Scientist: The starting design is a nanobody against bacterial DNA topoisomerase IV.

The target sequence is: MKSIALFFTLFLILSCNQPERNCTDFKTGNFKFNYLVDGKEHVGHITRTDDLQIETYGTRVDSSEVRWVNDCEVIFRTINPKSMAERKDIHIKIITTTADSYTFEYSYVGEVAKQKGEAFKVD

The nanobody sequence is: EVQLVESGGGLVQPGRSLTLSCAASGFTVDGETMGWYRQAPGKQRELVAAILRDVTFYADSVKGRFTISRDNAKNSIYLQMNSLRPEDTALYYCALIIPPSGYSPDDDYDYWGQGTQVTVSS

Predicted complex (target, then binder):
């Protein structure tokens, strides 16, 4: 690929043209989401503001403090956690976005296991 | 002792409005996650609305018709219910949503009031 450095000369512009993730479009609002826990799909709702969110699924309500660490990564700290697992902060990384949806990975801070999910803007 | 006392239920015609009130004692509603649940006979209890500070949630079935609010001075939360439908007929409960330690199949150890009946009928 030495002479195809030519090909890469052309790519100077192309490496700047990666599809932009529009993560900041999802900092606040109302969302429906799904995620996998041990291979099972869970569906819920989120209402998020600059610093707080309410997440619901079934009859359960989880409240969290919200802290964005960059445009695409956020930490949730559960308020009044129900279990020792919920005392751990949750790290969310937005992977892809569309005009009205995003995909994400989530993990407990300090753990290596990651789960995947998808969220959709709702009214 | 945590106590939640609901009021404001009643029998109303479809299309009318009601305001439910929940007076709390034994804790301050400011800074807590509070909610309204409802249960119709023979149906599972469902979450209707929740509030934490200025963050609110509404079930799809009530969005646009119901409004949850909090009055810190009165240590109370409210549910304004507009455009009521027969499907809104249920016993409505106020809840302080504080998760218990451990796990259970129900995961429902929140504090509850006695409920107030809302009946929407011609």
């Amino acid at each position: 690929m030495k002479s195809i450095a030519l090909f890469f000369t052309l790519f100077l512009i192309l490496s700047c043209n990666q599809p932009e993730r529009n993560c900041t479009d999802f900092k606040t609002g109302n969302f429906k989401f799904n995620y996998l826990v041990d291979g099972k799909e869970h569906v819920g709702h989120i209402t998020r503001t600059d610093d707080l969110q309410i997440e619901t699924y079934g009859t359960r309500v989880d409240s969290s403090e919200v802290r964005w660490v960059n445009d695409c990564e956020v930490i949730f700290r559960t308020i009044n956690p129900k279990s020792m697992a919920e005392r751990k902060d949750i790290h969310i990384k937005i992977i892809t976005t569309t005009a009205d949806s995003y995909t994400f990975e989530y993990s407990y801070v300090g753990e290596v296991a990651k789960q995947k999910g998808e969220a959709f803007k709702v009214d | 002792e945590v106590q939640l006392v609901e009021s404001g239920g009643g029998l109303v015609q479809p299309g009318r409005s009601l305001t439910l009130s929940c007076a709390a004692s034994g804790f301050t509603v400011d800074g807590e996650t509070m909610g309204w649940y409802r249960q119709a006979p023979g149906k599972q209890r469902e979450l209707v609305a929740a509030i934490l500070r200025d963050v609110t949630f509404y079930a799809d079935s009530v969005k646009g018709r119901f409004t949850i609010s909090r009055d810190n001075a009165k240590n109370s939360i409210y549910l304004q219910m507009n455009s009521l439908r027969p499907e809104d007929t249920a016993l409505y409960y106020c809840a302080l949503i504080i998760p218990p330690s451990g796990y259970s199949p129900d995961d429902d150890y929140d504090y509850w009031g006695q409920g107030t009946q809302v009946t929407v009928s011609s």

How does it sit on the target?

Colleague: Every structure and binding effect described here is predicted by computation, not measured. Numbering is sequential along each chain, without an antibody scheme.

In CDR2, binder L52, V55 and F57 cover a strand surface that includes target H45, T47, I54 and T56. Framework Y37 meets target T59, while framework L47 and CDR3's I97 rest against target V61. In CDR1, E32 and T33 hydrogen-bond to target N80 and S63 respectively, and CDR3's D107 forms a salt bridge with target R60.

Scientist: What does E32->R/D106->T do to this binder?

Colleague: E32 has that bond to target N80, whereas D106 in CDR3 has no lasting contact. The candidate ranks higher and becomes the parent for subsequent swaps. R32 only grazes target N80 and T106 finds no steady partner, but binder P99 gains a backbone hydrogen bond with target K82. Removing two negative charges may help, though neither swap can be credited alone.

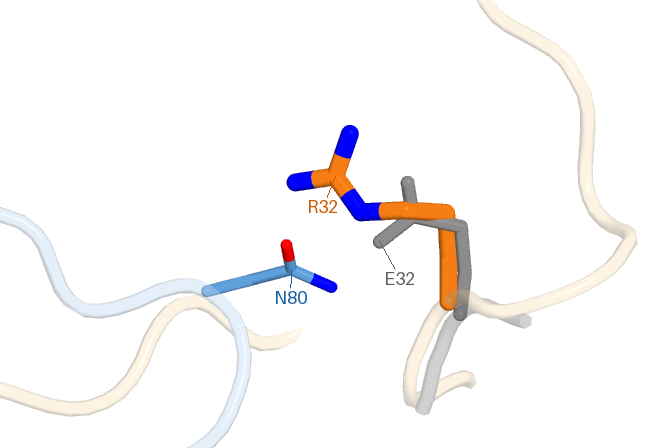
E32->R is shown beside target N80, with the old side chain gray, the new one orange and the target blue. Here and below, any dashes link polar atoms that lie close in one sampled model; the text counts only contacts that most of the models share.

Scientist: What about T33->V/Y103->W?

Colleague: T33 hydrogen-bonds to target S63, and Y103 in CDR3 lies against target Y35. The predicted effect is negative, so the parent stays. W103 reaches target I90, Y106 and Y108, but V33 merely brushes target V61 and S63. Valine lacks threonine's hydroxyl, and the lost bond may outweigh the new packing.

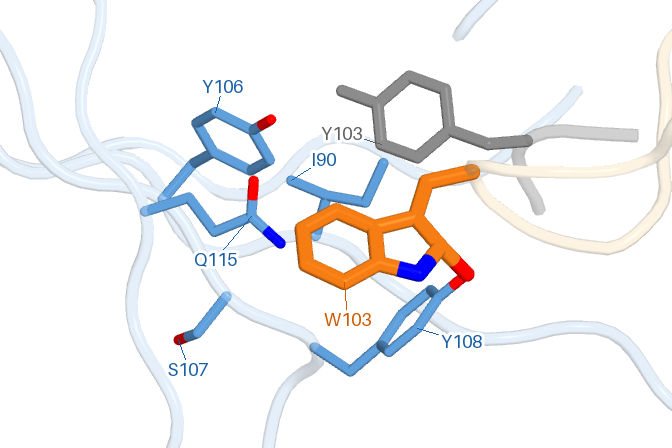
Y103->W appears with target I90, Y106 and Y108, with the old binder overlaid on the new pose.

Scientist: And R32->N/S104->T?

Colleague: R32 skims target N80, and the backbone of S104 in CDR3 bonds to target R60. This candidate ranks lower. N32 remains marginal and T104 has no stable contact, so losing either the positive charge or the backbone bond could be responsible.

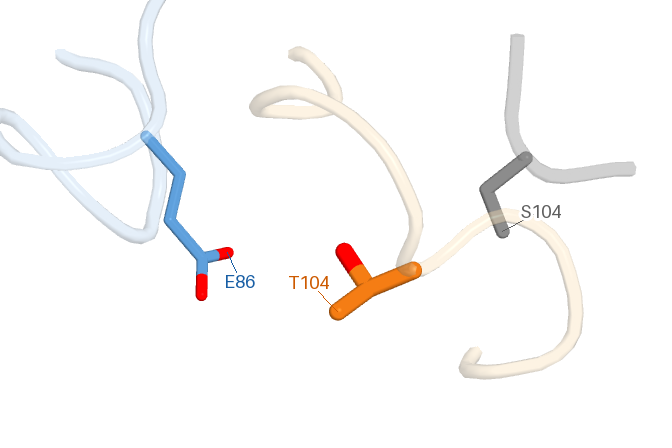
S104->T is drawn with target E86, with the old binder overlaid on the new pose.

Scientist: How does L52->K/S101->T fare?

Colleague: Binder L52 sits against target I54, and S101 in CDR3 hydrogen-bonds to the backbone of target S83. The modelled interface deteriorates sharply. No reliable placement emerges, leaving no new contacts to explain why.

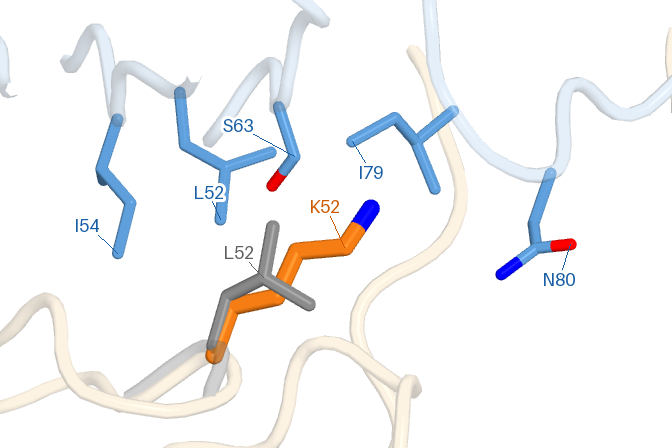
L52->K is superimposed on the parent's pose near target L52, I54 and S63.

Scientist: What happens with I98->Q/G102->Q in CDR3?

Colleague: I98 leans on target K82, and the G102 backbone bonds to target R60. Predicted binding is essentially unchanged, and the parent is kept. Q98 grazes target V61 and Q102 hydrogen-bonds to target K88, while backbone bonds to target N80 and K82 disappear. The gains and losses plausibly cancel.

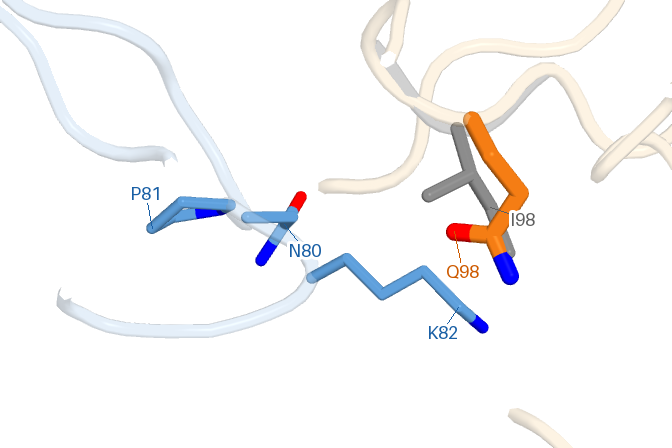
I98->Q is shown with target N80, P81 and K82.

Scientist: And L52->D/P100->Q?

Colleague: Binder L52 touches target I54, and P100 in CDR3 touches target R60. The candidate ranks about level with the parent and is not adopted. D52 still meets target I54 and adds a hydrogen bond to target S63, while the Q100 backbone bonds to target D62. These polar contacts may offset binder P99 losing target T78 and K82.

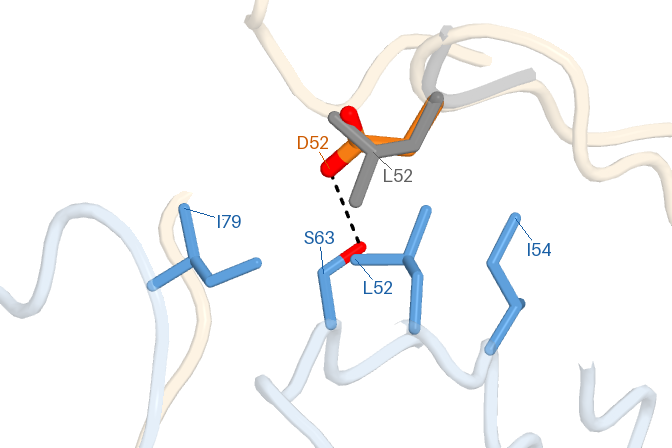
L52->D appears among target L52, I54, S63 and I79.

Scientist: What comes of L52->I/I97->W?

Colleague: The old side chains make hydrophobic contacts with target I54 and V61 respectively. The pair is predicted to weaken binding greatly, and the nanobody cannot be placed with confidence. Altered branching or tryptophan's bulk might disturb the fit against the strands, but that is conjecture.

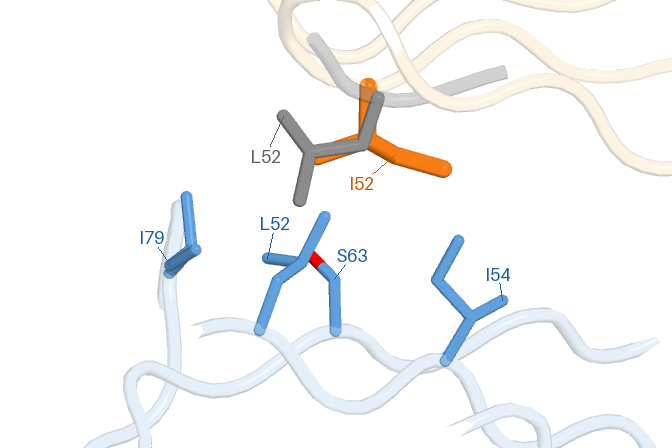
L52->I is drawn with target L52, I54, S63 and I79.

Scientist: How about R32->Q/P99->Y?

Colleague: R32 lightly touches target N80, while P99 rests on target T78 and shares a backbone bond with target K82. The modelled interface deteriorates. Q32 hydrogen-bonds to target N80, but binder G31 loses its own bond there, and Y99 only skims target R60, V61 and D62. Proline restricts the backbone, which may hold CDR3 in a useful shape.

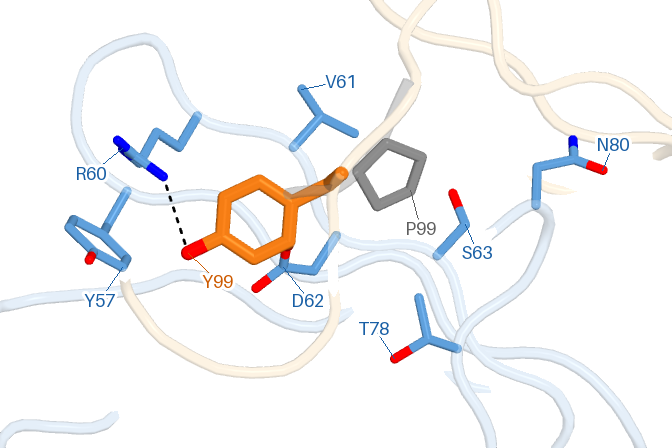
P99->Y is shown with target R60, V61, D62 and T78.

Scientist: What does R53->Y/S101->G do?

Colleague: R53 in CDR2 forms a salt bridge with target D51 and leans on target L52, while S101 bonds to the backbone of target S83. The candidate ranks far lower, with no trustworthy placement. Tyrosine cannot supply the charge and glycine has no hydroxyl, so either loss could matter.

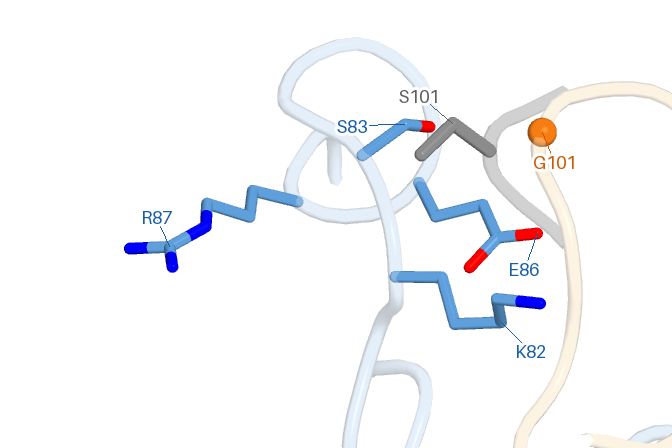
S101->G appears beside target K82, S83, E86 and R87.

Scientist: And P99->Y/Y109->D?

Colleague: P99 meets target T78 and K82, and Y109, also in CDR3, lies against target K82. The predicted effect is negative. Y99 meets target D62 and D109 forms a salt bridge with target K82, but binder I98 loses that lysine. Both Y99 candidates rank lower, which points toward the proline without isolating it.

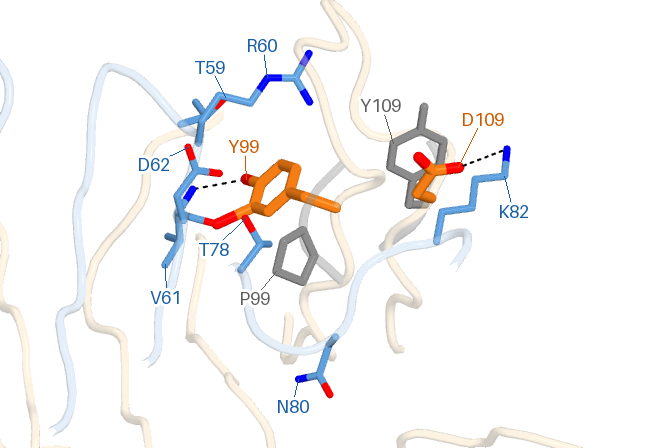
P99->Y/Y109->D is drawn with target D62, T78, N80 and K82.

Scientist: How does I97->W/D107->N compare?

Colleague: I97 rests on target V61, and in this parent D107 only brushes target T59. These swaps are predicted to impair binding. W97 still meets target V61 and N107 grazes target R60, but binder P100 loses its contact with that arginine. The larger ring may displace the loop, or the missing negative charge may matter.

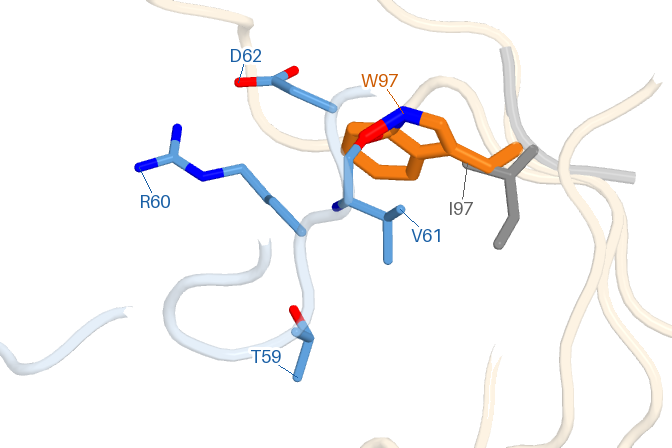
I97->W is shown with target T59, R60, V61 and D62.

Scientist: What about T33->N/D107->L?

Colleague: T33 has its hydrogen bond to target S63, and D107 its faint contact with target T59. The predicted effect is strongly negative, and the pose is too uncertain to read. Both candidates that replace T33 rank lower, suggesting that a small hydroxyl-bearing side chain suits target S63, although each carries a second swap.

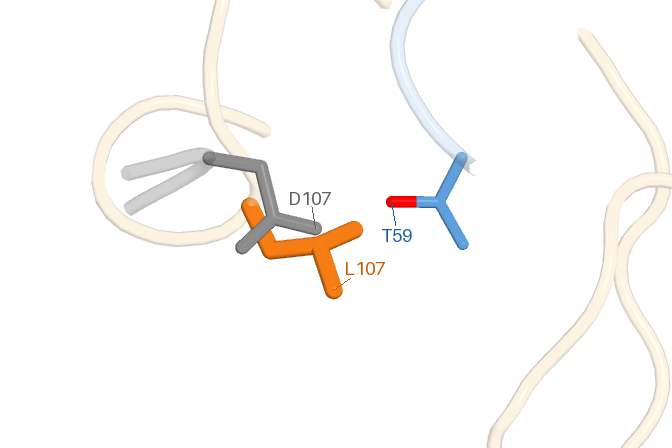
D107->L is superimposed on the parent's pose near target T59.

Scientist: And D107->S/Y109->A?

Colleague: D107 skims target T59, and Y109 lies along target K82. The modelled interface deteriorates severely, leaving no dependable pose. Alanine removes a broad surface that could support the lysine's chain. All three candidates lacking D107 also rank lower, so its charge may count for more than its slight contact suggests.

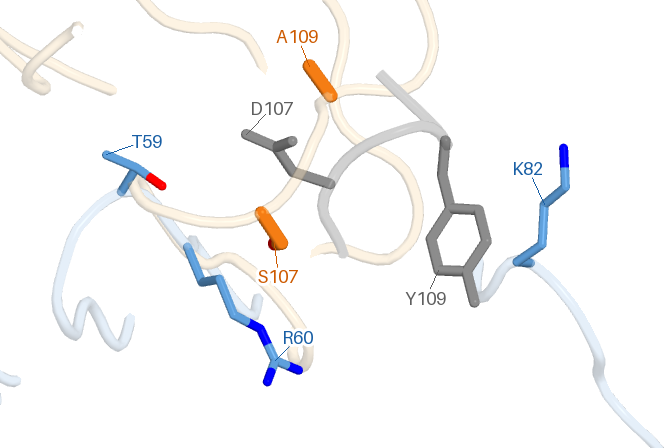
D107->S/Y109->A is overlaid on the parent's pose with target T59, R60 and K82.

Scientist: What happens with R53->H/I97->L?

Colleague: R53 pairs with target D51 and touches target L52, while I97 sits on target V61. This candidate is predicted to weaken binding greatly, and its placement is unresolved. Histidine is shorter than arginine and mostly neutral, so it probably cannot keep the salt bridge, though leucine's different shape could contribute.

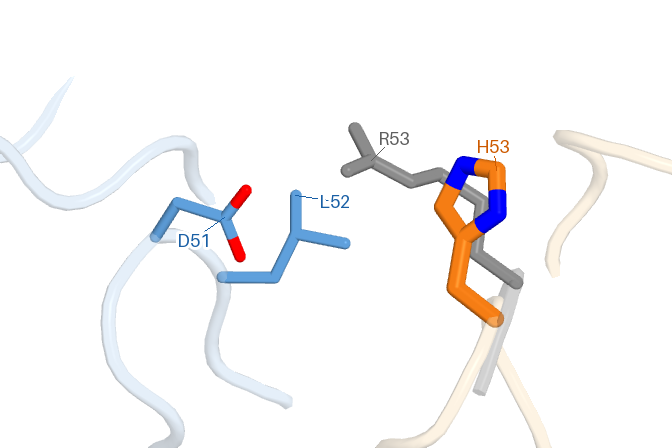
R53->H appears with target D51 and L52.

Scientist: How does I98->Y/Y103->S fare?

Colleague: I98 touches target K82, and Y103 touches target Y35. The modelled interface improves, and this candidate becomes the parent. Y98 keeps the contact with target K82, while S103 has no regular partner. Binder P99 loses its backbone bond to target K82 but meets target P81, and binder P100 reaches target D62. The aromatic ring may suit the lysine's long chain, or a smaller residue at 103 may let CDR3 settle differently.

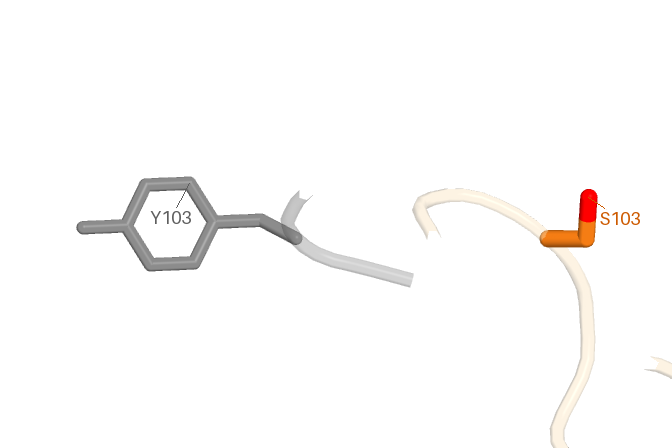
Y103->S is shown with the old binder overlaid on the new pose and no target residue near enough to draw.

Scientist: What about P100->S/S104->T?

Colleague: P100 lies against target R60 and D62, and S104 has no lasting contact in this parent. The pair is predicted to strengthen binding and is carried forward. The S100 backbone hydrogen-bonds to target D62, while T104 has no stable partner. Binder Y98 gains a backbone bond to target R60, and binder T33 and P99 reach target V61 and D62 respectively.

Replacing proline frees a backbone NH, which may explain the bond to target D62. Still, Q100 also makes such a bond in a candidate that ranks level, and T104 appears in one that ranks lower, so the surrounding swaps probably matter.

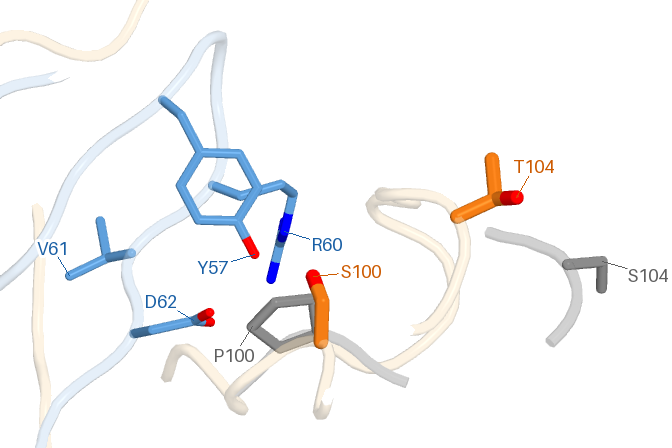
P100->S/S104->T is drawn with target Y57, R60, V61 and D62.

Scientist: Which design ranks highest overall?

Colleague: That last candidate, carrying E32->R/I98->Y/P100->S/Y103->S/S104->T/D106->T. It ranks far higher than the start, and its interface is predicted with confidence.

Its sequence is: EVQLVESGGGLVQPGRSLTLSCAASGFTVDGRTMGWYRQAPGKQRELVAAILRDVTFYADSVKGRFTISRDNAKNSIYLQMNSLRPEDTALYYCALIYPSSGSTPTDDYDYWGQGTQVTVSS

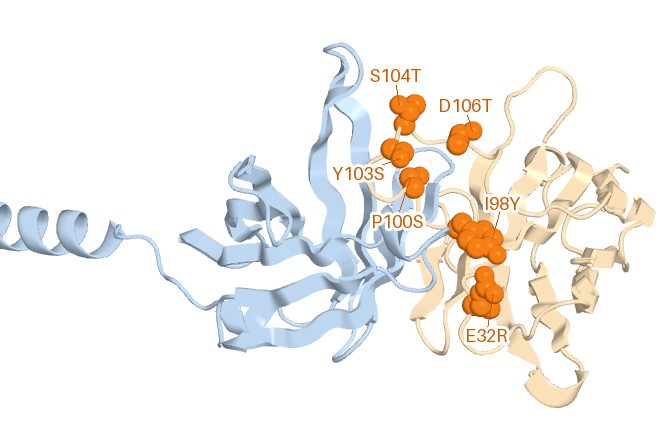
The whole final complex is shown with the target pale blue, the binder pale orange and the side chains that differ from the start as orange spheres.

Scientist: So what does this target want from a binder?

Colleague: The predictions favor hydrophobic cover for the target's strands, with binder L47, L52, V55, F57 and I97 over target I54, T56 and V61, although aspartate at 52 is tolerated in one pairing. Around that patch, they favor a small hydroxyl-bearing residue at binder 33 for target S63, tyrosine at 37 for target T59, and arginine at 53 for target D51. In CDR3, they favor aromatic rings at 98 and 109 against target K82, proline at 99, and a backbone free to hydrogen-bond with target R60 and D62.

They disfavor candidates that replace binder R32, T33, R53, I97, P99, S101, D107 or Y109, or put lysine or isoleucine at 52. Because the swaps come in pairs, those cautions apply to the combinations, and each residue's share remains an inference.